# Reshaping a nanobody against a Myxococcales carrier domain

A phenylalanine sits on a helix of this target, a turn away from a pair of aspartates, offering a binder a greasy ring right beside negative charge. The target is a carrier domain-containing protein from a Myxococcales bacterium, possibly just one domain of it, and the binder is a 126-residue nanobody. Every structure and binding change here is a computed prediction, with no measurement to confirm it.

Target sequence: MNELDKVALEALAARVAREPSALVPEQRLEEDLRLGSKGLFLLALEVGDALGRVMTFDALATIRTVGDFMALVRSAPTDDEAFQGEPVPSLVPSFVAASSG

Starting nanobody: DVQLVESGGGLVQAGGSLRVSCAASGRTLGILAMGWFRQAPGKEREFVAAINWRRGSTYYADSVKGRFTISRDSAKNTVYLQMNSLKPEDTAVYYCAALSRLLYRGVFGPDGYNYWGQGTQVTVSS

In silico complex, binder last:
Amino acid sequence: MNELDKVALEALAARVAREPSALVPEQRLEEDLRLGSKGLFLLALEVGDALGRVMTFDALATIRTVGDFMALVRSAPTDDEAFQGEPVPSLVPSFVAASSG
Amino acid sequence: DVQLVESGGGLVQAGGSLRVSCAASGRTLGILAMGWFRQAPGKEREFVAAINWRRGSTYYADSVKGRFTISRDSAKNTVYLQMNSLKPEDTAVYYCAALSRLLYRGVFGPDGYNYWGQGTQVTVSS
């Protein structure tokens, strides 16, 4: 088990008061482990901060099981990837760098 | 749940320097970026600088690159913007902002930032 998996699994286990070895992928976070949405968001913030991964509210809304959480942690963008590329467009007035020459 | 308080604004002559600070308090877990934006009267809020909270890498608007430096004191949850070679067009209210991992939509526009300070006025006289 790699370091990323270990950190995520241990954090989940601690939050639901179980041994890491007692968690299996098909367990449902809310129904089986009593981890509601608020707890899940706090878990994801802790794990994301520890691992430098960006797990958004929208992504977290799609997961239901231990296996889903572990897969999201593995696939989530890194902090560095979140800073890649051009400035993200919004209603912000011009980011002059893109237009200066 | 994070509160941001800017300080250090003021009046300075063109060519001068000024440092503004942003103290973060409350729950800072999950902050992806801290940044500075500015807004002159009658204009929209624009990106100035950002720092990757975990890695410390920095990013600047072209209009300030080479003149402004964003930095942080990791022990104190404080971000600084050192502004050198100031110009009258730098006159604005400077806002500190923080971006949560949960609500990430981008680092360089204000829509991605979830927490904002009250702003500090910087006035650069000719």

Numbering runs sequentially along each chain rather than following an antibody scheme. The phenylalanine is target F83, and the binder's L32, A33, N52, Y59 and V107 initially gather around it. Binder R55 pairs with target D80, and binder R101 with target D49 and D79. Each step makes one substitution in the parent sequence, meaning the best nanobody so far.

1. Does L32I make the nanobody a weaker binder in the model? Yes, far weaker. In CDR1, L32 rests against target V54, D79 and F83, whereas the isoleucine variant cannot be placed reliably on the target. Isoleucine is just as large but branches closer to the backbone, so shape probably matters here.

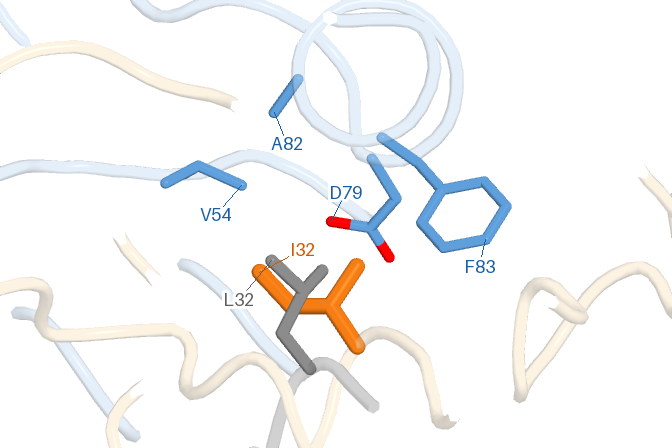
L32I beside target V54, D79, A82 and F83, with the old side chain in gray, the new one in orange and target residues in blue. Dashes in these pictures mark polar contacts in a single prediction; the text follows the consensus of the predictions, so the two can differ.

2. Does L102I enhance predicted binding? No, it reduces it. In CDR3, L102 touches target L45 and forms a backbone-to-backbone hydrogen bond with target F57. Isoleucine trades both for packing against target F41 and F57. The nanobody shifts, and its L29 also leaves target L45. New contacts, including hydrogen bonds from binder S57 and Y59 to target D80, apparently fail to cover those losses.

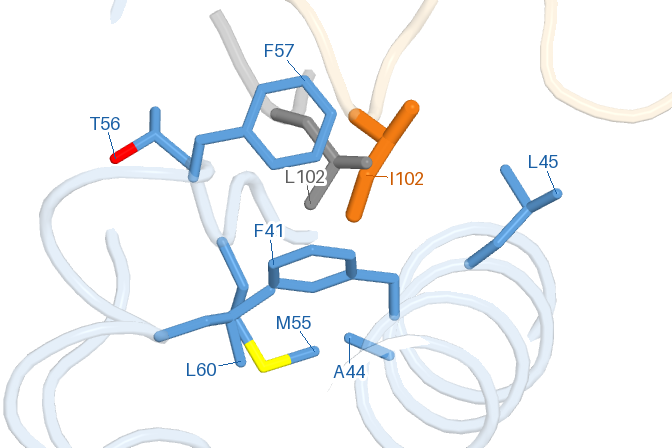
L102I near target F41, L45, M55 and F57.

3. How does modelled binding shift, if at all, with Y59E? It shifts sharply downward. The CDR2 tyrosine lies against target F83, and with glutamate no convincing complex emerges. Removing a ring and bringing negative charge to an acidic surface could both contribute.

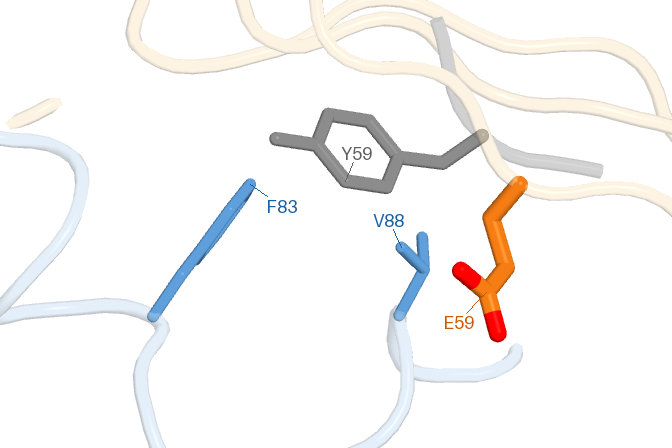
Y59E with target F83 and V88.

4. Is the L32V variant predicted to be a weaker or stronger partner? Much weaker, it appears. Where leucine spans target V54, D79 and F83, valine leaves the binding arrangement uncertain. It is shorter and shares isoleucine's early branch, suggesting again that leucine's shape suits this spot.

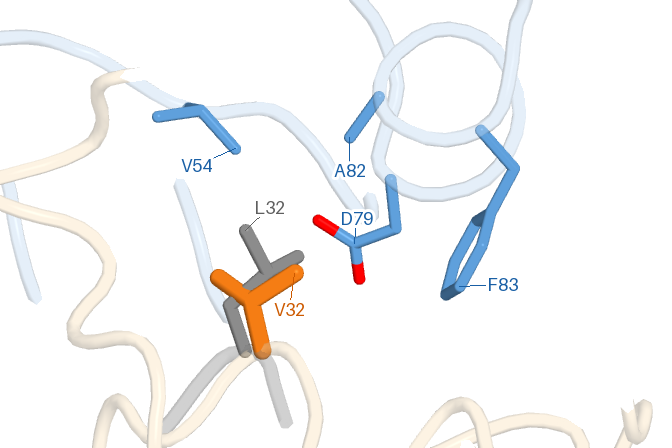
L32V among target V54, D79, A82 and F83.

5. In computed binding, is F108L an improvement or a regression over the parent sequence? A large regression. This CDR3 phenylalanine only grazes target F83 and G85, yet the leucine variant has no dependable fit. Such light contacts do not explain the loss, though the ring might support the binder's own loop.

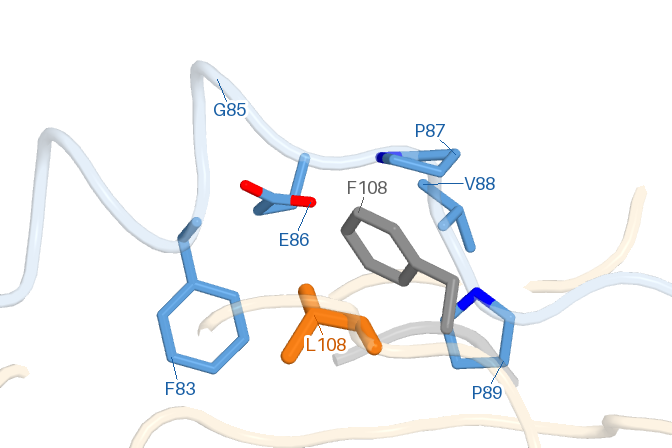
F108L beside target F83 and the stretch from G85 to P89.

6. Is F108V predicted to improve on the parent sequence? No, it is a major setback. Replacing the ring that brushes target F83 and G85 with a still smaller hydrophobic group again gives no trustworthy complex. The cause remains unclear, and the starting nanobody is still the parent sequence.

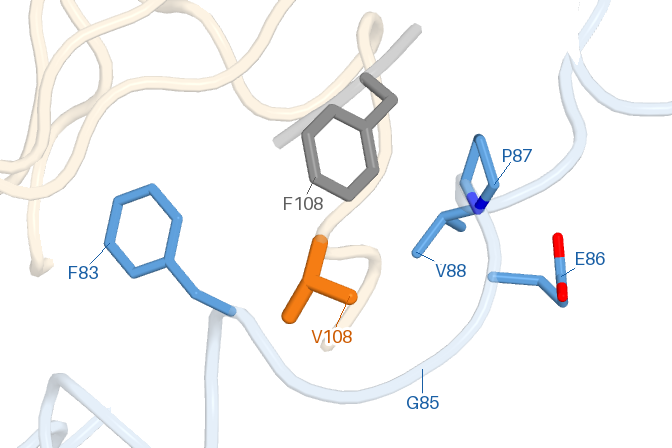
F108V laid onto the earlier design's pose, near target F83, G85, E86 and P87.

7. Does Y59R weaken predicted binding? No, it strengthens it, and the substitution is carried forward. Tyrosine simply leans on target F83, while arginine lies along both F83 and Q84 and hydrogen-bonds to their backbone. A long side chain tipped with hydrogen-bond donors plausibly suits the exposed carbonyls at a helix end. The nanobody also shifts: its A50 meets target F83, its L32 leaves that ring, and its R101 loses hydrogen bonds to the backbone of target G48 and R53.

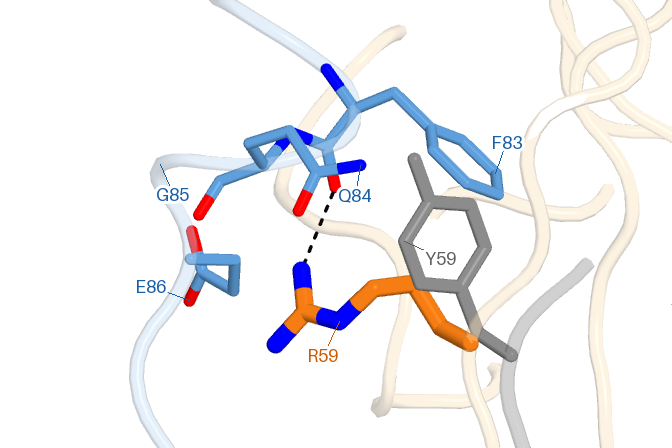
Y59R with target F83, Q84, G85 and E86.

8. Does F108A enhance modelled binding? No, binding is about the same, and the parent sequence keeps F108. The ring now rests on target E86 and P87. Alanine makes no lasting contact, while binder R101 regains its hydrogen bond to the backbone of target R53. The arrangement adopted with R59 may depend less on this ring, but both the replacement and the background differ from steps 5 and 6, so that is tentative.

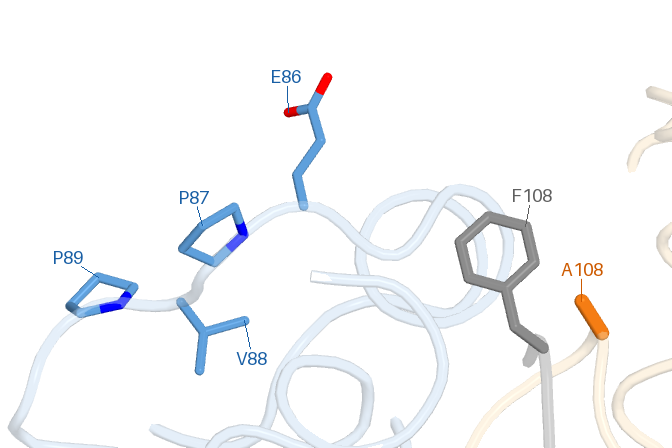
F108A near target E86, P87, V88 and P89.

9. Which way, if any, does predicted binding move with Y104L? It moves downward. In CDR3, Y104 nestles against target V54 and A82 and hydrogen-bonds to the A82 backbone. Leucine keeps both packing partners but loses the bond, which suggests that the tyrosine hydroxyl earns its place.

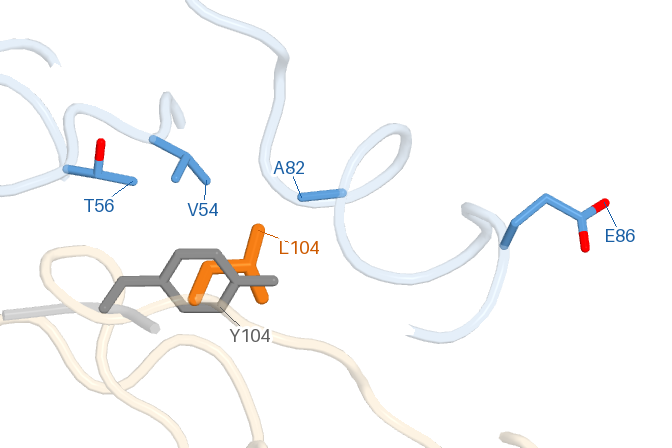
Y104L beside target V54, T56, A82 and E86.

10. Is the R105L variant a weaker or stronger partner in the model? Weaker, it appears. Neither side chain holds a steady contact with the target at this CDR3 position, so contacts offer no explanation. Arginine may help through longer-range attraction to the acidic target, or by tolerating water better than leucine does.

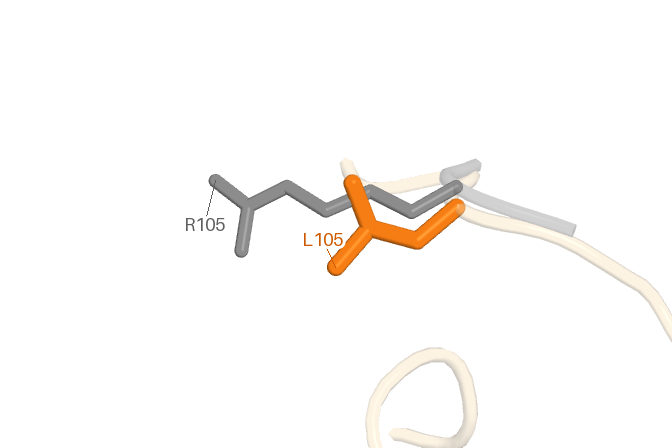
R105L, with no target residue close enough to be drawn.

11. For predicted binding, is R59M an improvement or a regression? A severe regression. Methionine preserves the packing against target F83 and Q84 but cannot donate arginine's hydrogen bonds to their backbone. Binder F108 also loses touch with target P87. Arginine's value therefore seems to lie largely in its charged, hydrogen-bonding tip.

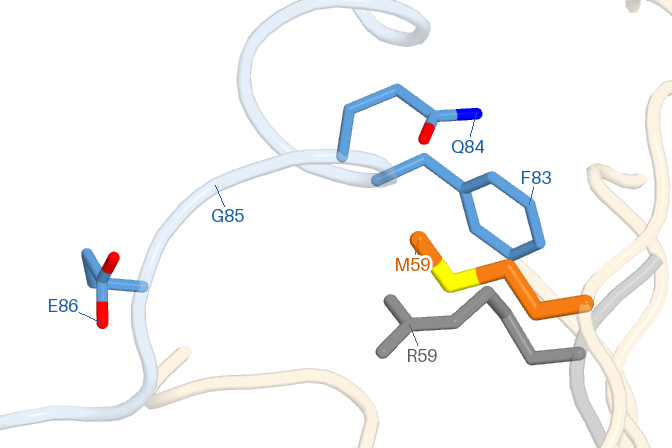
R59M with target F83, Q84, G85 and E86.

12. Is L103G expected to bind better than the parent sequence? Yes, it is an improvement, and it joins Y59R. The CDR3 leucine has no stable target contact, and glycine only skims target F57. Nearby, however, binder R105 gains a salt bridge to target D58, while binder F108 lets go of target P87. Glycine permits backbone angles that leucine disfavors, and may let the loop bring those opposite charges together.

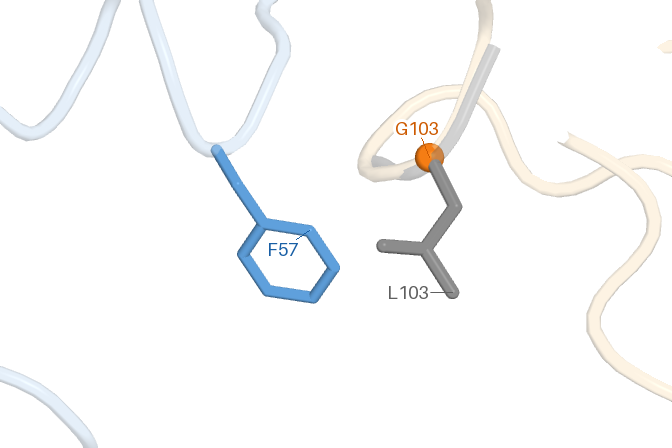
L103G near target F57.

13. Does A33K make the nanobody a weaker binder in the prediction? Yes, much weaker. The small CDR1 alanine sits directly against target F83, and the lysine variant finds no credible placement. Although positive charge suits nearby positions, there is probably too little room for a long, charged side chain here.

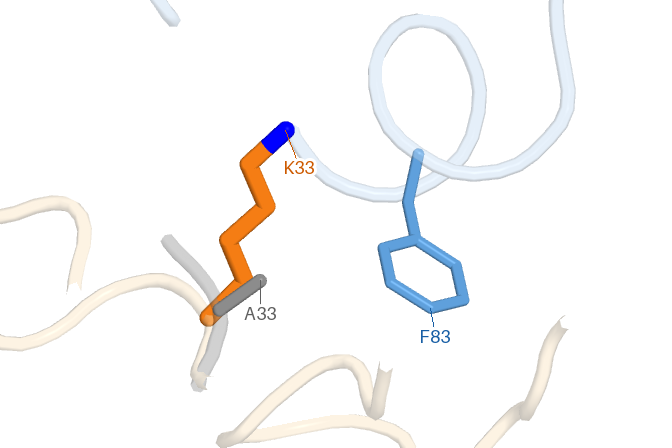
A33K laid onto the earlier design's pose, beside target F83.

14. Does L32V enhance computed binding in the current parent sequence? No, it reduces binding. This time the complex can be read: leucine touches target V54 and D79, while valine reaches only D79. Binder N52 loses its hydrogen bond to target D80, although binder S57 gains one and binder R101 meets target R53. The missing V54 contact supports the idea that this position needs leucine's reach.

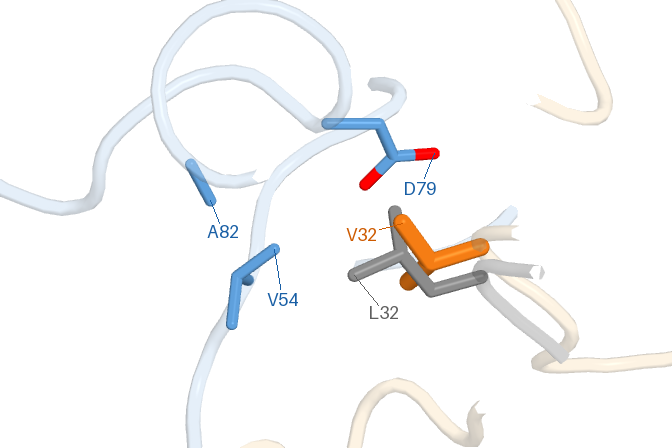
L32V beside target V54, D79 and A82.

15. How does predicted binding shift, if at all, with L102P? It shifts upward, and proline enters the parent sequence. Leucine by now touches target L45 and F57. Proline keeps both, adds target F41 and preserves the backbone hydrogen bond with F57, though binder S57 loses a hydrogen bond to target Q84. Having no amide hydrogen, proline must make its bond through its carbonyl. Its ring may steady the loop, reaching F41 without the sacrifices isoleucine makes in step 2.

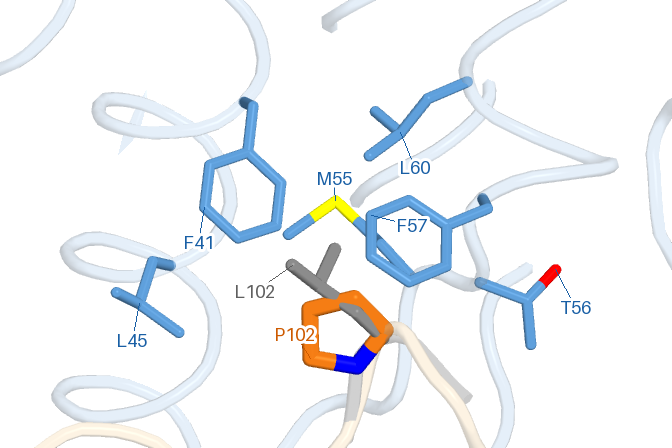
L102P among target F41, L45, M55 and F57.

16. Is the R59Y variant predicted to be a weaker or stronger partner? Far weaker, it appears. Restoring tyrosine removes the arginine that bonds to the backbone of target F83 and Q84, and no reliable complex remains. Since the starting nanobody accommodates tyrosine, the altered CDR3 may have increased its dependence on R59.

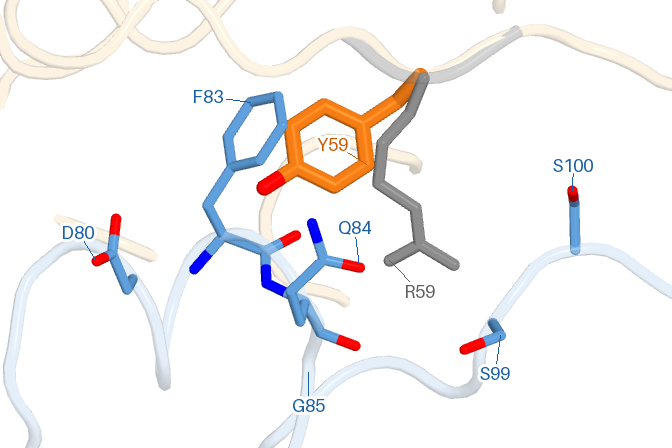
R59Y laid onto the earlier design's pose, near target D80, F83, Q84 and G85.

17. In modelled binding, is A50F an improvement or a regression over the parent sequence? A steep regression. The binder's CDR2 alanine touches target F83, and with phenylalanine the nanobody cannot be positioned with confidence. The added ring likely competes for the space that the target's own ring occupies.

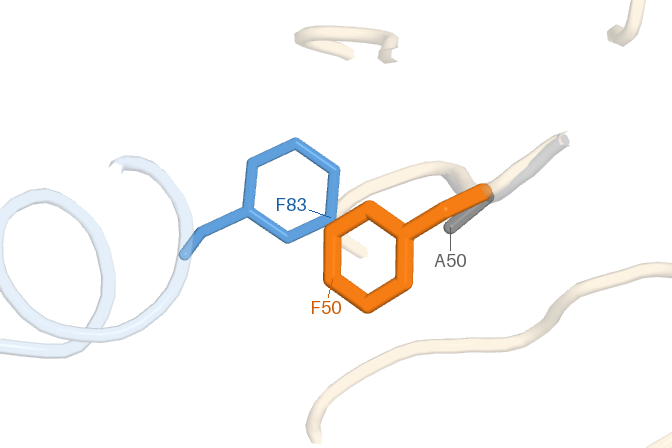
Binder substitution A50F laid onto the earlier design's pose, beside target F83.

The best design combines Y59R, L102P and L103G. It is predicted to bind far better than the starting nanobody, and its interface is modelled with confidence.

Final nanobody: DVQLVESGGGLVQAGGSLRVSCAASGRTLGILAMGWFRQAPGKEREFVAAINWRRGSTRYADSVKGRFTISRDSAKNTVYLQMNSLKPEDTAVYYCAALSRPGYRGVFGPDGYNYWGQGTQVTVSS

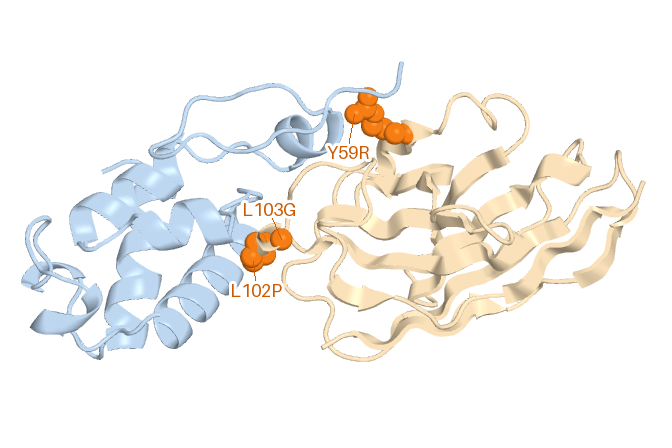
The whole final complex, with the target in pale blue, the binder in pale orange and the changes Y59R, L102P and L103G as orange spheres.

What does this target want from a binder? The predictions favor a close-fitting enclosure for target F83, built from binder A33, A50, N52, R59 and V107. Positions 33 and 50 do best staying small. Position 59 does best with arginine, which can lie against the ring while hydrogen-bonding to the target backbone. Around target V54, the preference is for leucine at binder position 32 and tyrosine at 104, the latter also bonding to the backbone of target A82.

At the hydrophobic patch of target F41, L45 and F57, the predictions favor proline at binder position 102 with its backbone hydrogen bond intact, followed by glycine at 103. The target's aspartates are met by binder arginines: R101 pairs with D49 and D79, R54 with D79, R55 with D80, and R105 with D58.

The same predictions argue against bulk at binder positions 33 and 50, early-branching side chains at 32 and 102, glutamate or a return to tyrosine at 59, and purely hydrophobic replacements at 59, 104 and 105. Binder F108 is safest left alone, since no replacement tried improves on it and its light contacts are a poor guide to the cost of changing it.